The surface covered by this nanobody ran across the N-terminal strand of a DUF167 domain-containing protein from Nitrogeniibacter aestuarii, a nearby loop, and the C-terminal helix and tail. It mixed hydrophobic side chains with acidic and basic ones.

Target sequence: MQVSADEVVLRLHIQPGAKTSGFAGRHGDAMKLRLAAPPVDGKANKALLAYLADFCGLPKSRVELVSGHTSRAKRVRLSGLSVSGLERLKDLD

Starting nanobody: QVQLVESGGGLVQAEGSLRLSCLVSGDLFGYFRMGWYRQAPGKQREFVARISSGGRTEYADSVRGRFTISKDNSKKTLYLQMGSLQPEDTAVYYCRLGQALRYWGQGTQVTVSS

The two are predicted to dock like this:
Amino acid sequence: MQVSADEVVLRLHIQPGAKTSGFAGRHGDAMKLRLAAPPVDGKANKALLAYLADFCGLPKSRVELVSGHTSRAKRVRLSGLSVSGLERLKDLD
Amino acid sequence: QVQLVESGGGLVQAEGSLRLSCLVSGDLFGYFRMGWYRQAPGKQREFVARISSGGRTEYADSVRGRFTISKDNSKKTLYLQMGSLQPEDTAVYYCRLGQALRYWGQGTQVTVSS
Repeated sequence: MQVSADEVVLRLHIQPGAKTSGFAGRHGDAMKLRLAAPPVDGKANKALLAYLADFCGLPKSRVELVSGHTSRAKRVRLSGLSVSGLERLKDLD
Repeated sequence: QVQLVESGGGLVQAEGSLRLSCLVSGDLFGYFRMGWYRQAPGKQREFVARISSGGRTEYADSVRGRFTISKDNSKKTLYLQMGSLQPEDTAVYYCRLGQALRYWGQGTQVTVSS
């Protein structure tokens, strides 16, 4: 199974404080993500990166917050996605 | 790194036709929606046409019936066939990959003379 050499940068709109984490449609061009984490920047960001790593089947080292550390509008870089990881993101675009 | 390279722009007479191409390097072609946008001097970049990964198309009202978006997965290329061109279509045309991904090409100039 081949792993993509390309990086994917997602634009996200984060709603912290949810009971469970999950994608919830769109906010403008961004993917809307409800996040089961308190609305505290450090904890929310850590929870976000962990959630995306698990969702995409990536180690945490391949998931990086690029911008939006103190904003609900975030950009996250994903590296080394497999075909199955790309297919999961495809369904959300 | 993903790169989008537009080509096929140029000078064309009104009522003429032109086909734009956007070559996508890398592994992401076919997985995400793609589109064309344009920016005339002094104006904001505006939507022209979009195609989903499954092939569903959408057009701005100003180009519907005159422009056709398509893609060729084997060549990793997005196309915009532009017909019945008018001076108002003069702009730099940009290729875009993804909605939430927001990758852009550097643009290709289309100039429609009267």

All structures were models, and every verdict on binding was a prediction drawn from the modelled interface, not a measurement. Residues are numbered sequentially along each chain, without an antibody numbering scheme. Each candidate was compared with the parent sequence, the best design up to that point.

The first candidate carried S53M/A100L. Binder S53 in CDR2 grazed target K90, while A100 in CDR3 lay against target M31 and made a backbone hydrogen bond with R11. The pair scored below the parent sequence. No reliable pose emerged, so crowding by the larger side chains was only a possible explanation.

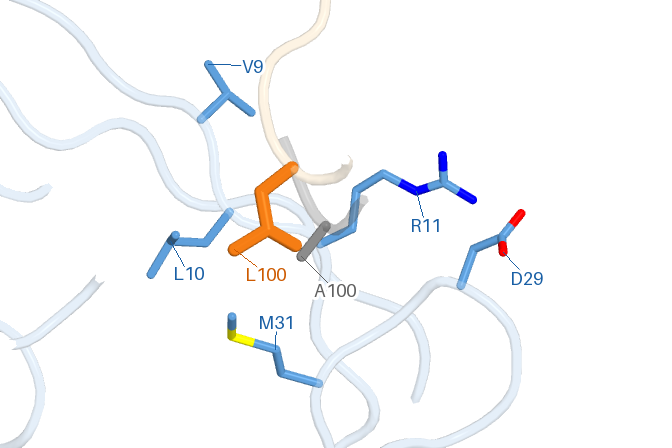
A100L near target R11 and M31, with the old side chain gray, the new one orange and target residues blue. Only one of the repeated predictions is pictured each time, with dashes for its possible hydrogen bonds; the discussion ignores those that don't recur across predictions.

D27S/G98R/A100P altered A100 along with D27 in CDR1, which hydrogen-bonded to target S4, A5 and D6, and G98, which brushed target D93. This was predicted to be very harmful, and the binder could not be placed with confidence. Proline lacks an amide hydrogen and may have disrupted the backbone pairing with target R11.

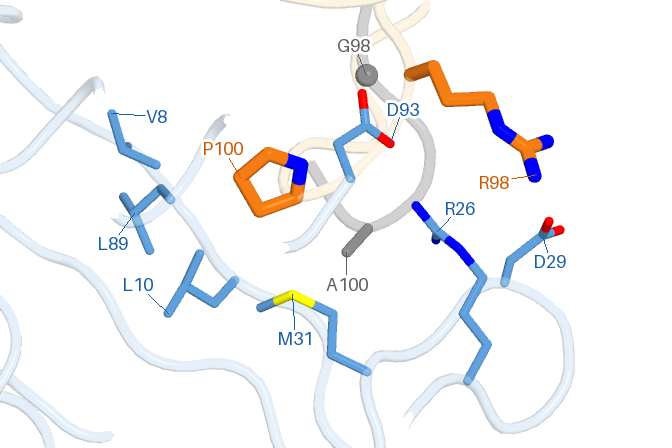
A100P and G98R with target R26, D29, M31 and D93.

In Y31S/Q99K/L101H, the original Y31 packed against target L86 and E87, Q99 hydrogen-bonded to R26, D29 and D93, and L101 rested on V8 and L10. The candidate scored far below the parent sequence. Its pose was uncertain, but it had plausibly sacrificed hydrophobic contact at two sites.

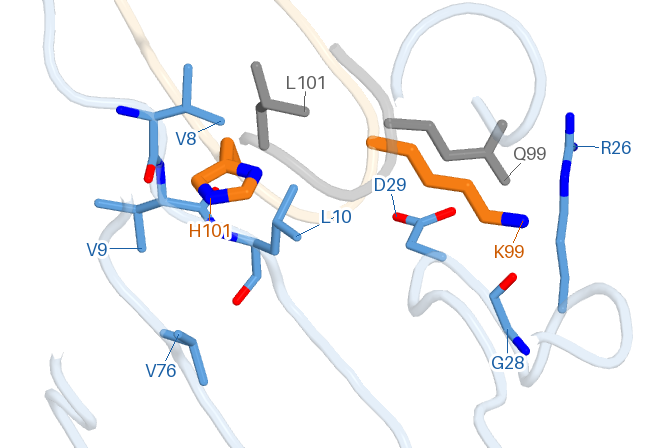
Q99K and L101H laid onto the parent pose, near target V8, L10, R26 and D29.

R33Y replaced a CDR1 arginine that hydrogen-bonded to target D93 but sat near the like-charged R26. The edit was predicted to be harmless, with no real gain, and was not kept. Tyrosine packed against target D91, while the bonds to D93 disappeared, as did those from binder Q99 to D29 and Y103 to V9. Relief of repulsion may have offset these losses.

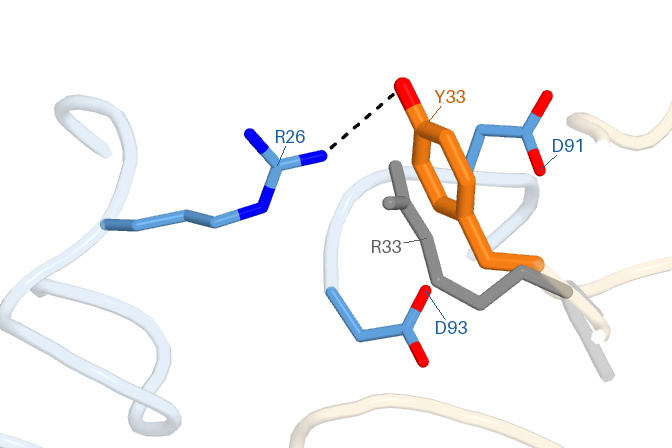
R33Y among target R26, D91 and D93.

L101F acted alone on the leucine touching target V8 and L10. It scored below the parent sequence and gave no dependable pose. Hydrophobicity was evidently not enough, and a rigid ring may have fitted the strand less well than leucine.

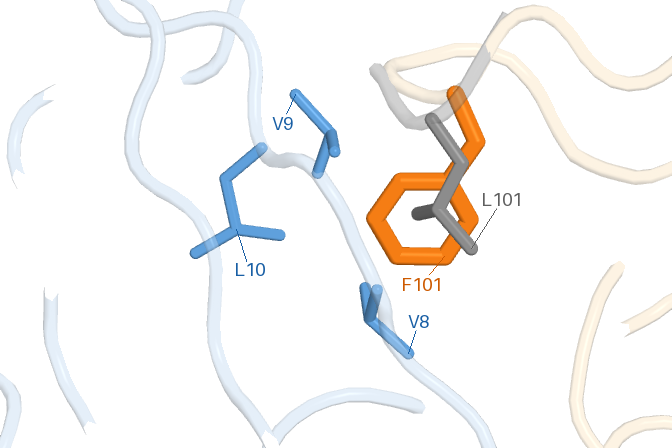
L101F beside target V8, V9 and L10.

R33G/A100L changed the arginine bonded to target D93 and the alanine against M31. The prediction was that this would be very harmful. With no trustworthy model, added CDR1 flexibility could not be distinguished from added CDR3 bulk as a cause.

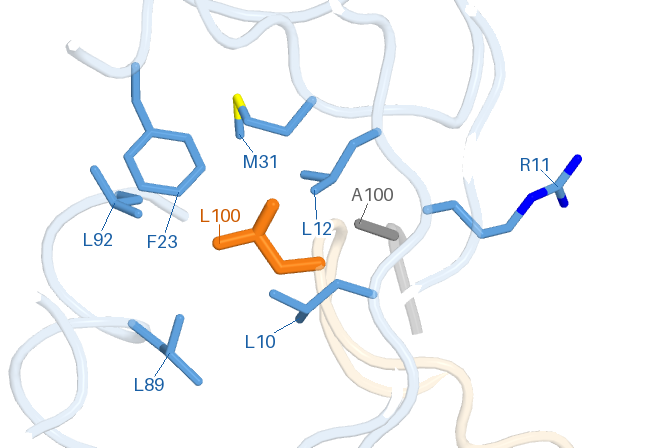
A100L with target L10, R11 and M31.

M34V/G54L/R102Q combined two positions lacking steady target contact with R102, which packed against target R11 despite their shared charge. It scored above the parent sequence and replaced it. Q102 kept the packing without the charge, a likely benefit, although no edit was tested alone. Elsewhere, binder R96 now lay near target R11, and contacts from binder D27 to A5, L101 to V8 and Y103 to V9 were lost.

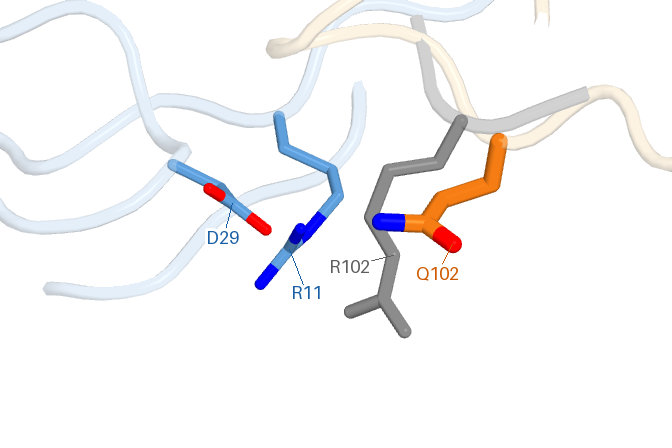
R102Q near target R11 and D29.

S53V/Y103R was made on this new parent sequence, where S53 packed against target K90 and Y103 hydrogen-bonded to the backbone of E7. The result scored far lower, without a settled pose. Both hydroxyl groups were gone, and losing the tyrosine's hold on the strand may have mattered.

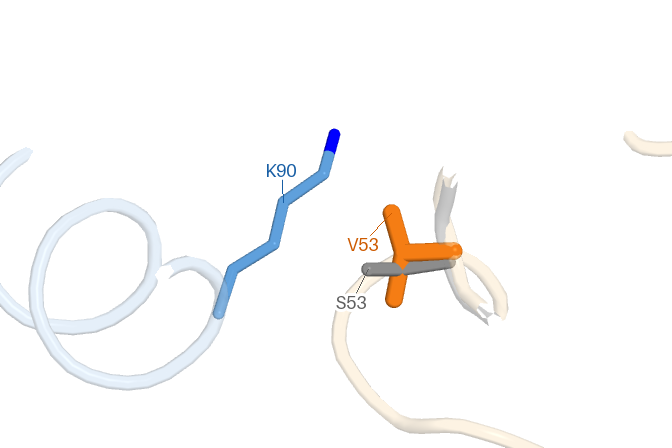
S53V laid onto the parent pose, beside target K90.

S53D/A100V revisited the serine at target K90 and the alanine at R11 and M31. It was predicted to be harmful. Aspartate might have paired with the lysine, but no credible pose supported that, and branched valine may have hindered the backbone pairing.

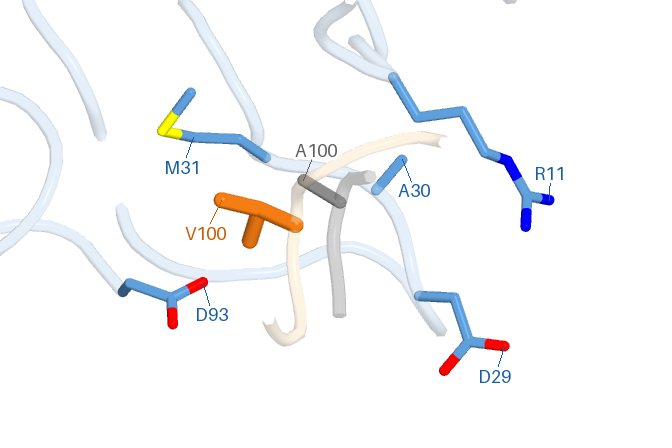
A100V near target R11, D29 and M31.

L54G/A100W/L101D restored glycine at a position with no steady contact, and changed A100, on target R11 and M31, and L101, on L10. The combination scored below the parent sequence. W100 packed along target V8, V9 and L10 and hydrogen-bonded to the V9 backbone, while D101 formed salt bridges with R11 and R75. However, binder F32 and R33 lost contacts with target D93, suggesting that the rearranged CDR3 came at CDR1's expense.

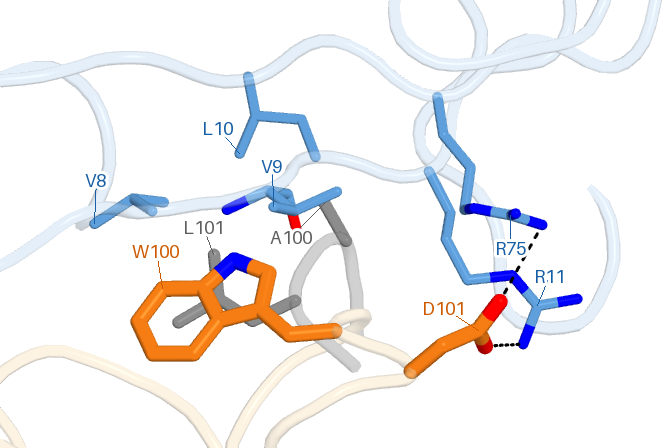
A100W and L101D with target V8, V9, L10, R11 and R75, the old binder laid onto the new pose.

R96Y/Q99N/Y103I touched three CDR3 contacts: R96's salt bridge with target D29, Q99's hydrogen bonds to D29 and D93, and Y103's bond to E7. Together the edits were predicted to be very harmful, and the pose was unresolved. Asparagine may have been too short, and isoleucine could offer no side-chain hydrogen bond.

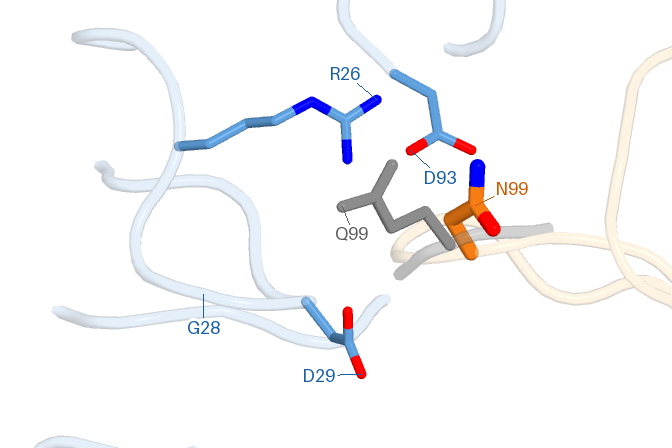
Q99N near target R26, D29 and D93.

R96L changed only the arginine that bridged to target D29 while lying close to R11. This edit was predicted to be helpful and entered the parent sequence. Leucine made no steady target contact, so the salt bridge was dispensable. Removing a positive charge near R11 probably outweighed its loss.

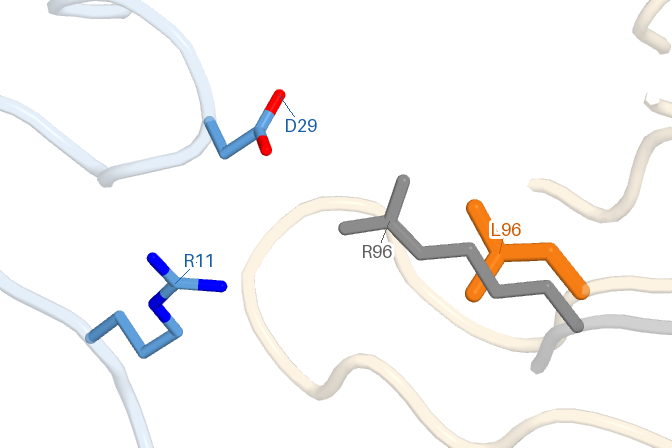
R96L with target R11 and D29.

Y31L/S53N/Q102A came next. Binder Y31 packed on target L86 and E87, S53 touched K90, both now hydrogen-bonded to D91, and Q102 lay against R11. The candidate scored far below the parent sequence. No convincing pose was found, though the smaller residues at 31 and 102 could have reduced packing.

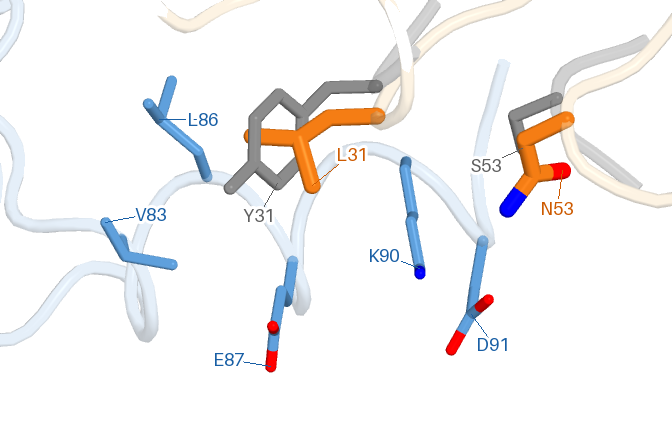
Y31L and S53N near target L86, E87, K90 and D91.

L28N/L101Q made two leucines polar: L28, against target D6 and V8, and L101, by now only skimming V8, V9 and L10. This was predicted to be very harmful and left the binder's placement in doubt. Amides probably made poor partners for the strand's hydrophobic side chains.

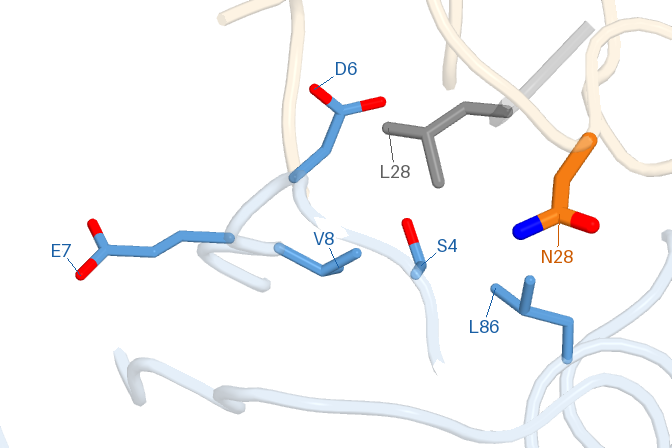
L28N laid onto the parent pose, near target D6, V8 and L86.

L28M/Y103K altered the same CDR1 leucine on target D6 and V8, plus the tyrosine bonded to E7. It too scored far lower, with no reliable pose. Methionine preserved hydrophobicity, so leucine's shape, the tyrosine, or both may have been needed.

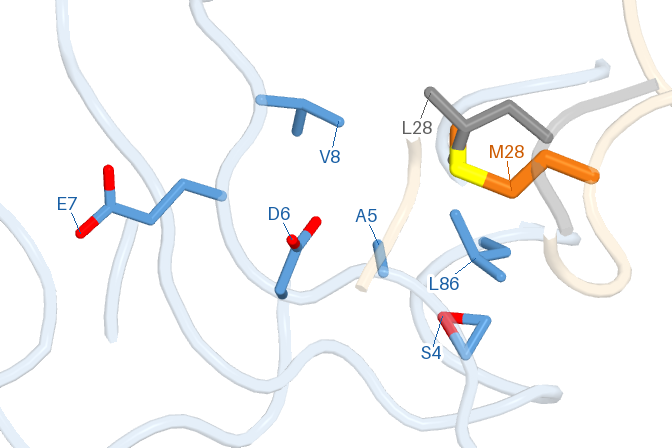
L28M beside target D6, V8 and L86.

D27H/R50N replaced D27, whose backbone bonded to target D6 while the two acids lay close, and R50 in CDR2, which had no steady contact. The candidate scored above the parent sequence and was adopted. H27 packed against target S4, and N50 just reached R26. Binder Y31 gained packing on K90, while S53 added a hydrogen bond and R56 a salt bridge to D91. Binder V2 lost contact with D6, and R33 and Q99 each lost a contact with D93. Reduced repulsion at D6 may have contributed, but the two edits were not separated.

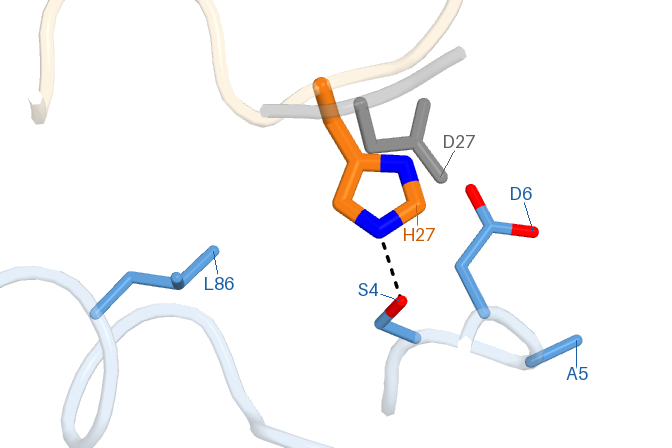
D27H near target S4, A5 and D6.

This was the best design overall, carrying D27H/M34V/R50N/G54L/R96L/R102Q. It scored far above the starting nanobody, and its predicted interface was moderately confident.

Final sequence: QVQLVESGGGLVQAEGSLRLSCLVSGHLFGYFRVGWYRQAPGKQREFVANISSLGRTEYADSVRGRFTISKDNSKKTLYLQMGSLQPEDTAVYYCLLGQALQYWGQGTQVTVSS

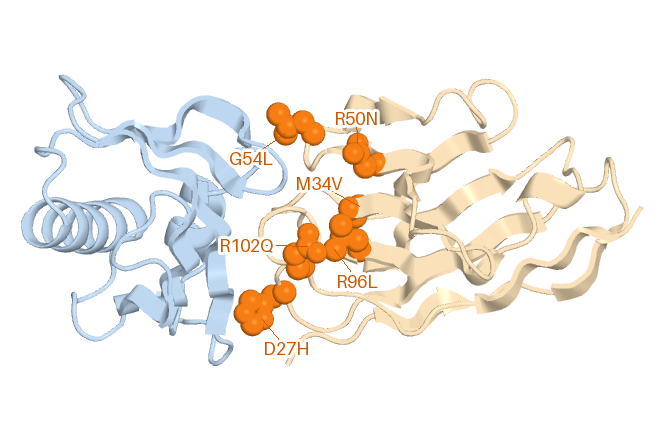
The final complex, with the target pale blue, the binder pale orange and side chains differing from the start as orange spheres.

The predictions favored hydrophobic and aromatic CDR1 side chains, with binder L28 on target V8 and L86, Y31 along the helix, and F32 on L10 and L89. Polar contacts surrounded them: binder S53 and R56 held target D91, R33 bonded to D93, and E58 paired with R26. In CDR3 they favored small A100, bonded through its backbone to target R11 and D29, with Q99 reaching D29, leucine at 101 and Y103 bonded to the E7 backbone.

They also favored uncharged residues at binder 96 and 102 near target R11, and no acid at 27 near D6, although only R96L showed such a gain in isolation. The changes to avoid were phenylalanine at 101 and, more tentatively because they always came with other edits, larger residues at 100 and replacements of L28, Y31, S53, Q99 or Y103.